Designing a nanobody against Streptococcus mutans glucosyltransferase-SI

This site on glucosyltransferase-SI from Streptococcus mutans poses a mixed chemical problem. Its strands expose valine and phenylalanine side chains, while the surrounding loops offer serines, asparagines and backbone groups that can hydrogen-bond with water. A binder has to cover the oily surface while compensating the polar groups it buries.

The target sequence, which may be one domain of the enzyme, is: PNSGNEVRNRFVRNSKGDWFLFDHNGIAVTGARVVNGQRLYFKSNGVQAKGELITERKGRIKYYDPNSGNEVR

The starting nanobody (VHH) is: QVQLQESGGGLVQAGGSLRLSCAASGSSLRIIYSGWYRQAPGKQRELLASILSNGNTDYADSVKDRFTISRDNAKNTVYLQINSLKPEDTAVYYCNSLLMDSGGDVYNYWGQGTQVTVSS

Backbone model:
């Protein structure tokens, strides 16, 4: 049965080169997410925002770095 | 080896419709993301529609009013309904899917393509 090990999400690319983050059940992460201390964003289609302006809740606009995908503060 | 089995293409008159299917053949692998692409002779392959395991979809602007992507998890199959077809839609249509095994590893597979030909 279960070993008790932490289940980890996986970064995966599609054939177009977009990045996704999937949980162990195959569910794509969407929205803002902190991963290893980095503030990232995944669009509703699952694609990680890179080099983009994203309008988030309450109308706030945030920019995500084209290389790292980190929120530029 | 796992293969994506595409079907549903063929010859159809302008204004007609087809339903394309993409079924994963693999005992333990399940589709967690699919994209339908097309490629006409002399043109680059273009992404038309995508669907996540949670049902979220996305569409290229050129087709968003005419094409609908859907999935049937029980059949491990993704569909592309293509309506109001125009001669410009003539192309080979390809399914590309990310498949997850029971251990959580993810693999990327292409189908072999299905021809759609739209006559005027």
């Amino acid at each position: 049965p279960n070993s008790g090990n932490e289940v980890r999400n996986r970064f995966v690319r599609n054939s177009k080169g977009d990045w996704f983050l999937f949980d162990h059940n195959g569910i794509a992460v969407t929205g803002a997410r902190v991963v290893n201390g980095q503030r990232l964003y995944f669009k509703s289609n699952g694609v990680q925002a890179k080099g983009e302006l994203i309008t988030e809740r309450k109308g706030r606009i945030k920019y995500y770095d084209p290389n790292s995908g980190n929120e530029v503060r | 080896q796992v293969q994506l089995q595409e079907s549903g293409g063929g010859l159809v008159q302008a204004g007609g419709s087809l339903r394309l299917s993409c079924a994963a053949s693999g005992s333990s692998l399940r589709i967690i993301y699919s994209g339908w692409y097309r490629q006409a002779p002399g043109k680059q392959r273009e992404l038309l529609a995508s669907i996540l395991s949670n049902g979220n979809t996305d569409y290229a602007d050129s087709v968003k009013d005419r094409f609908t992507i859907s999935r049937d998890n029980a059949k491990n199959t993704v569909y592309l309904q293509i309506n109001s077809l125009k001669p410009e839609d003539t192309a080979v249509y390809y399914c590309n899917s990310l498949l997850m095994d029971s251990g959580g590893d993810v693999y990327n597979y292409w189908g072999q393509g299905t021809q759609v030909t739209v006559s005027s």

Residues are numbered sequentially along each chain, not by an antibody scheme. All structures and binding outcomes here are computer predictions, and none has been measured.

In the starting model, binder residues I32, Y33, L52, L98 and V106 cover the target's V12, F20 and F22. Around them, binder R30 and S53 hydrogen-bond to the backbone of target N25 and G26, and binder N56 and D58 to target S44 and N45. From CDR3, N96 and N108 reach target S15, and the backbone of G104 meets target R10. Each design makes one swap in the binder, starting from the best design so far, and is compared with it.

The swap S53->G, in CDR2, is predicted to bind worse. Serine hydrogen-bonds to the backbone of target G26, whereas glycine keeps no steady contact. The lost bond, perhaps together with a more flexible loop, is the likely cost.

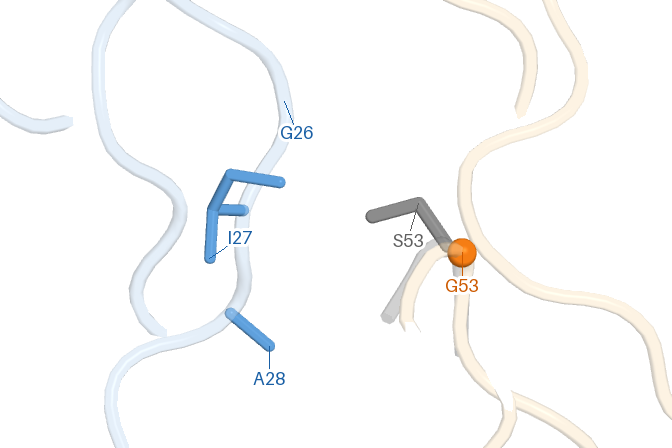
Binder S53->G beside target G26, I27 and A28, with the old side chain in gray, the new residue in orange and target residues in blue. Only one of the repeated predictions is pictured each time, with dashes for its possible hydrogen bonds; only those that persist from model to model count as bonds in the text.

G103->L, in CDR3, leaves predicted binding about the same. Glycine only grazes target R10, while leucine hydrogen-bonds to it through the backbone, which needs no particular side chain. Binder L47 also gains contact with target K16, and binder L52 with target F22. These additions bring no clear benefit, and the swap is not kept.

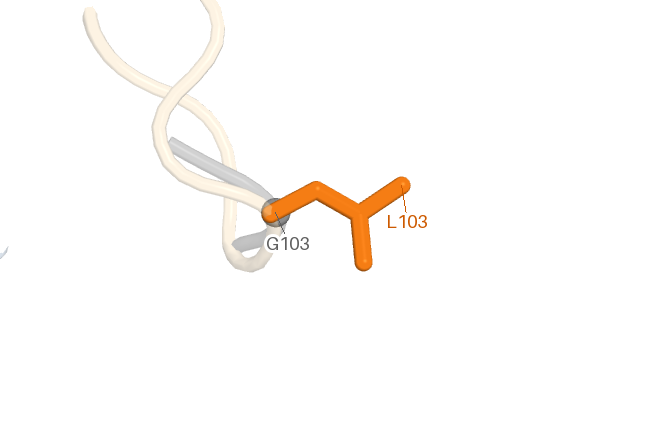
Binder G103->L, with no target residue near enough to be drawn.

With S53->I, the design is predicted to bind about as well as before. The hydrogen bond to target G26 goes, but isoleucine rests against target I27. Nonpolar contact seems to make up for the bond, which glycine cannot do. Serine stays.

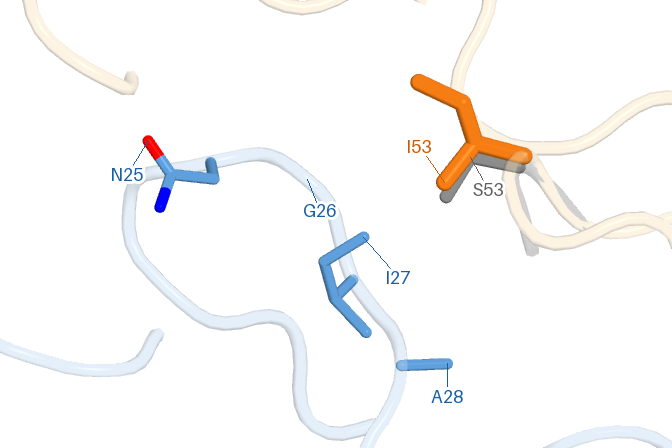
Binder S53->I beside target N25, G26, I27 and A28.

Y33->Q, in CDR1, is predicted to bind far worse. Tyrosine lies against target N14 and F20 and hydrogen-bonds to N14; with glutamine, the nanobody cannot be placed reliably. Glutamine can form hydrogen bonds but has no ring, which suggests that polarity alone is not enough here.

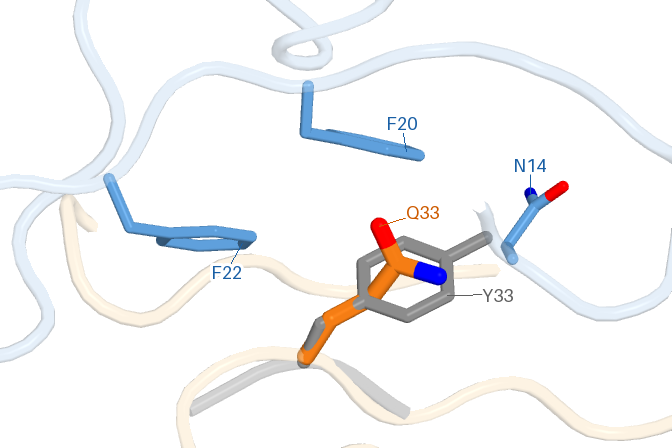
Binder Y33->Q, laid onto the earlier design's pose, with target N14, F20 and F22.

Predicted binding is also far worse after V106->D, in CDR3. Valine sits against target V12, and the aspartate design has no dependable bound arrangement. A carboxylate is costly to strip of water, and a valine neighbor probably offers it nothing in return.

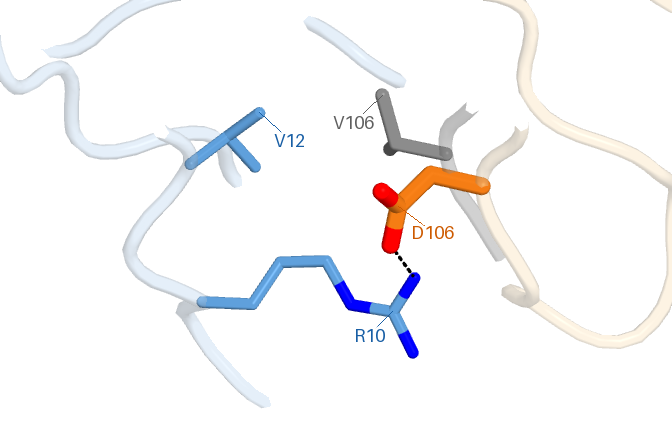
Binder V106->D near target R10 and V12.

The design with N108->Y, in the same loop, is predicted to bind far worse. Asparagine hydrogen-bonds to target S15, while tyrosine yields no trustworthy complex. The ring may be too large for the space beside this target loop, or may carry its hydroxyl past the partner.

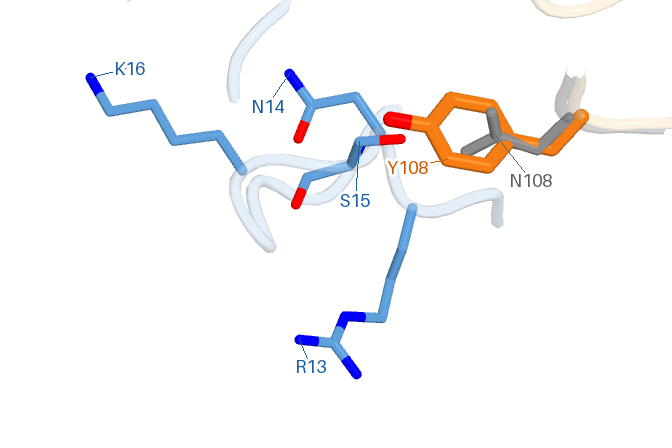
Binder N108->Y, laid onto the earlier design's pose, with target R13, N14, S15 and K16.

G103->S makes little difference to predicted binding. The glancing contact with target R10 gives way to a serine with no lasting contact. Taken with the leucine result, this suggests that the side chain here matters little, and glycine is retained.

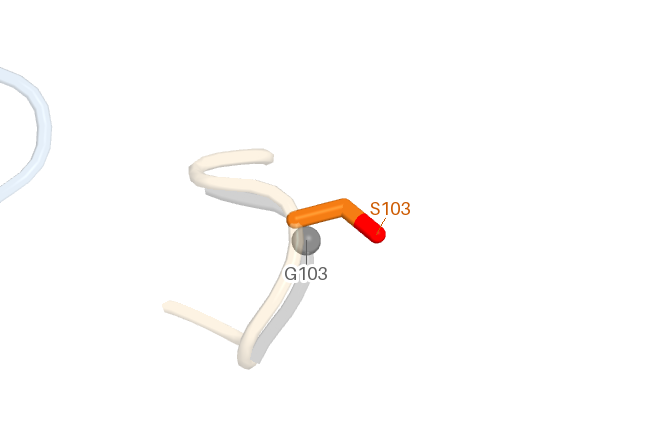
Binder G103->S, with no target residue within drawing range.

L98->T, in CDR3, is predicted to bind worse. Leucine touches target V12 and F22, but the shorter, more polar threonine reaches only V12. The surrounding interface shifts too: binder Y37 and L47 pick up target S15 and K16, while binder L52, N96 and V106 lose their contacts with target N45, S15 and V12, respectively. The gains apparently do not repay poorer coverage of the hydrophobic patch.

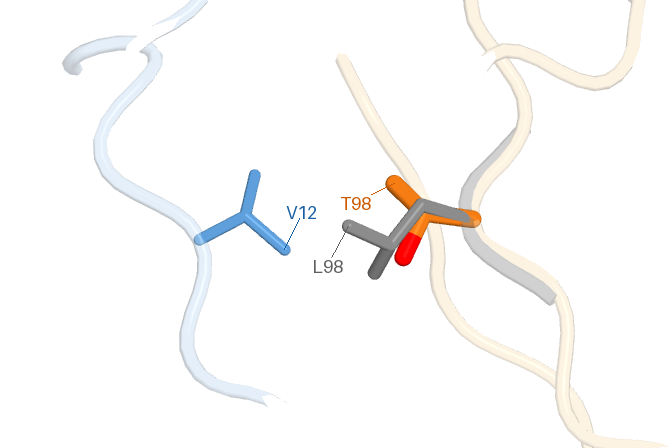
Binder L98->T beside target V12, with the old binder laid onto the new pose.

With V106->Y, the prediction is for far worse binding. The valine contact with target V12 is replaced by an interface too uncertain to read. Since both aspartate and tyrosine fare badly, the position seems to need a side chain that is compact as well as nonpolar.

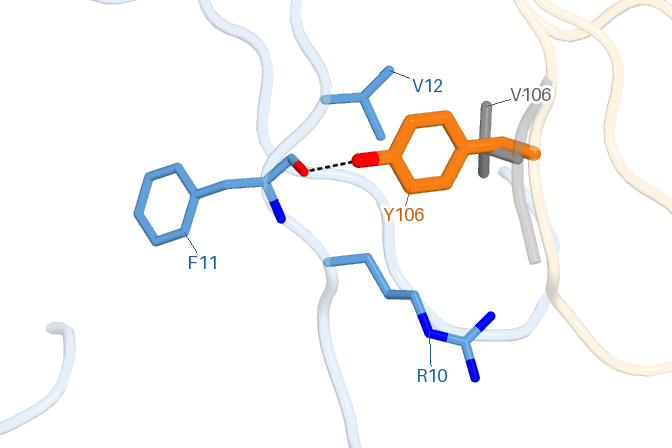
Binder V106->Y near target R10, F11 and V12.

Y33->F is predicted to bind far worse. Phenylalanine keeps the ring that lies against target F20 and removes only the hydroxyl, the group able to bond to target N14, yet no convincing complex emerges. A plain benzene ring appears insufficient, though there are no reliable new contacts to show why.

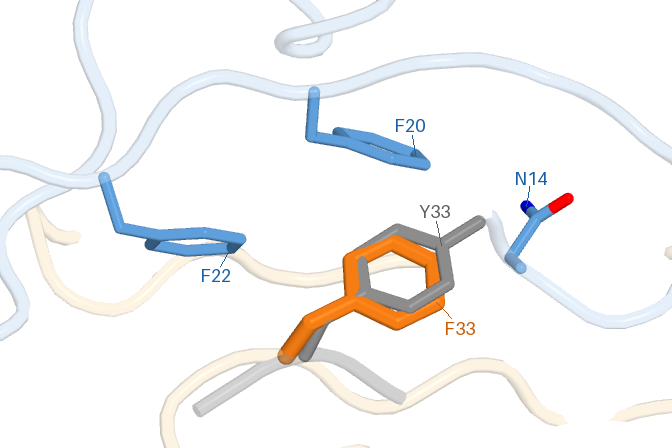
Binder Y33->F near target N14, F20 and F22.

The N108->L design is predicted to bind far worse. Leucine is close to asparagine in size, but its side chain cannot hydrogen-bond to target S15, and the binder's placement becomes uncertain. Bulk alone is therefore unlikely to explain both results at this position, and a small polar group seems to matter.

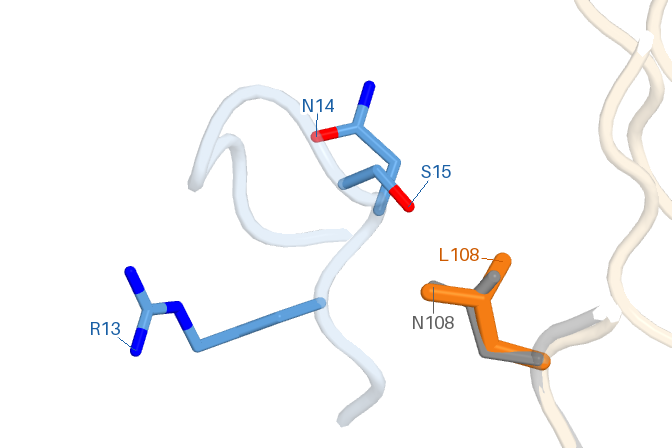
Binder N108->L, laid onto the earlier design's pose, with target R13, N14 and S15.

After Y33->W, predicted binding is essentially unchanged. Tryptophan lies against target N14 and F20 without the hydrogen bond, while binder L52 gains target F22 and binder L98 gains target N14. The bond to N14 thus looks dispensable, and the larger ring may compensate in a way phenylalanine cannot. The starting sequence remains the best design so far.

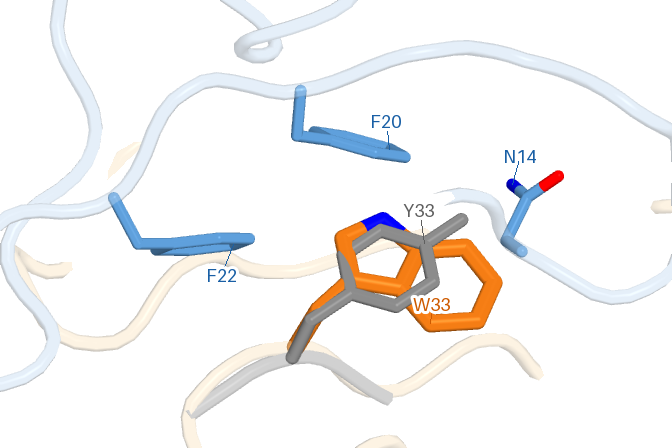
Binder Y33->W beside target N14, F20 and F22.

S53->K is predicted to bind better. In place of serine's bond to the backbone of target G26, lysine lies along target G26 and I27 and hydrogen-bonds to the backbone of target N25. Binder R30 loses its own bond to that backbone, and binder L47 gains contact with target K16. Lysine's long hydrocarbon stem and charged tip plausibly combine what isoleucine and serine offer separately. This becomes the best design so far, and K53 is carried forward.

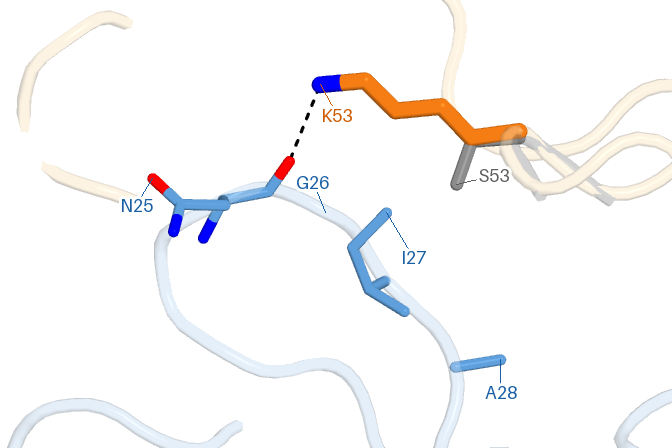
Binder S53->K beside target N25, G26, I27 and A28.

On that background, D58->L in CDR2 is predicted to bind far worse. Aspartate both touches target N45 and hydrogen-bonds to it, whereas leucine only touches it. The likely penalty is covering a polar amide without supplying a partner for it.

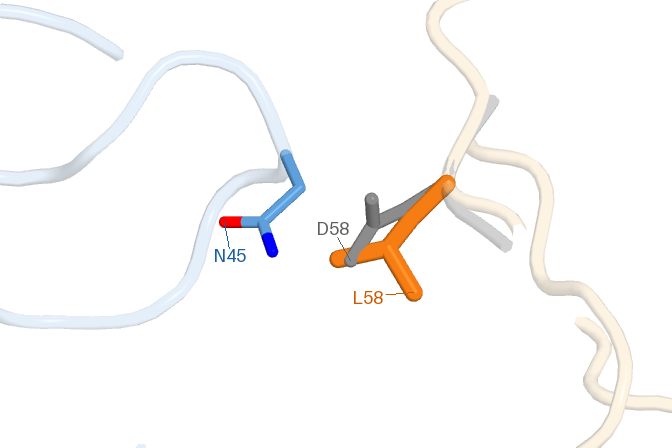
Binder D58->L beside target N45.

With N108->D, the design is predicted to bind better. Like asparagine, aspartate hydrogen-bonds to target S15, but it also bonds to that residue's backbone and sits closely against it. Unlike leucine or tyrosine, a short carboxylate seems well shaped to accept bonds from both a hydroxyl and a backbone NH. Elsewhere, binder Y37, L52 and L98 gain target K16, G46 and N14, respectively, while binder Y33 lets go of target N14 and binder L52 of target F20. D108 joins K53 in the best design so far.

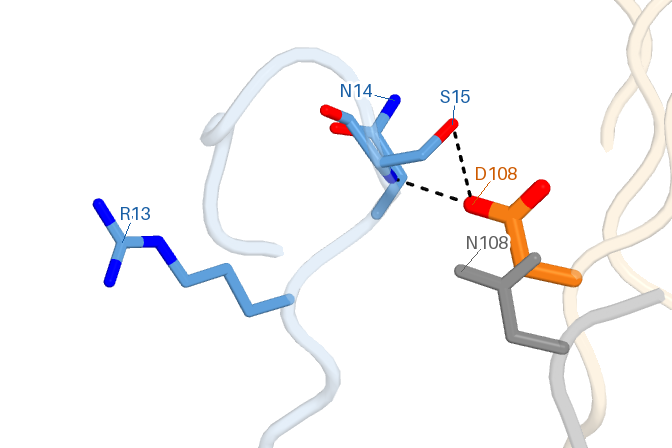
Binder N108->D beside target R13, N14 and S15.

Y33->M is predicted to bind far worse than that design. Tyrosine now touches only target F20, and methionine does the same, but binder L52 loses target G46 and binder L98 loses target N14 and F20. A large, rigid ring may help hold its neighbors against the target in a way a flexible chain does not.

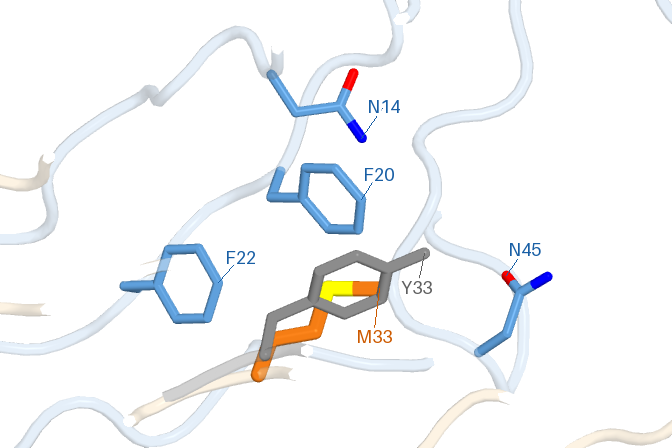
Binder Y33->M near target N14, F20, F22 and N45.

D58->E makes predicted binding worse. Glutamate keeps the charge, the hydrogen bond and the contact with target N45, so the local contacts do not explain the result. Binder L98 does lose target V12, which hints that the longer side chain shifts how the nanobody sits. Aspartate stays.

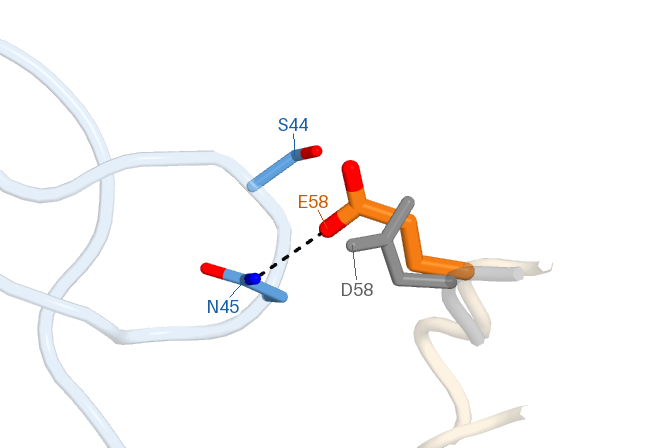
Binder D58->E beside target S44 and N45.

The best design overall carries S53->K and N108->D. It is predicted to bind far better than the starting nanobody, and its interface is modelled with confidence. Its sequence is: QVQLQESGGGLVQAGGSLRLSCAASGSSLRIIYSGWYRQAPGKQRELLASILKNGNTDYADSVKDRFTISRDNAKNTVYLQINSLKPEDTAVYYCNSLLMDSGGDVYDYWGQGTQVTVSS

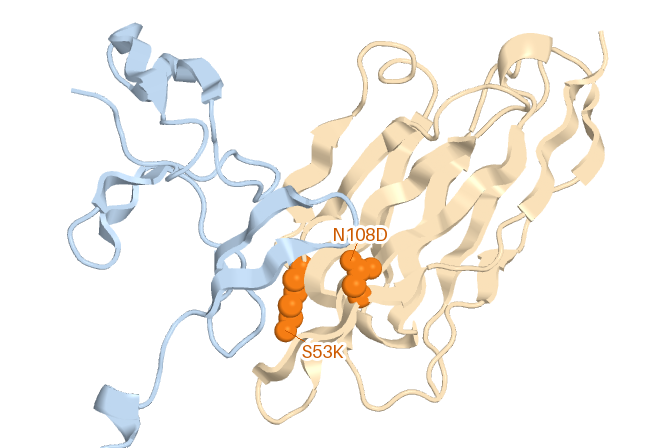
The whole final complex, with the target in pale blue, the binder in pale orange and the side chains from S53->K and N108->D as orange spheres.

The predictions favor a binder that covers the target's V12, F20 and F22 with well-fitted side chains. On the binder, that means leucine at 98, a compact nonpolar residue such as valine at 106, and tyrosine or tryptophan at 33. Around this patch they favor polar groups with matching reach: aspartate at 108 for the side chain and backbone of target S15, aspartate at 58 for target N45, and lysine at 53 to lie along target G26 and I27 while bonding to the backbone of N25. Binder position 103 tolerates both swaps tried and gains from neither.

The predictions argue against aspartate or tyrosine at binder position 106, shortening 98 to threonine, and removing the side chain at 53. They also disfavor leucine in place of the hydrogen-bonding residues at 58 and 108, a bulky ring at 108, and flexible chains at 33. Even conservative swaps need care on this target, since Y33->F is predicted to bind far worse and D58->E worse.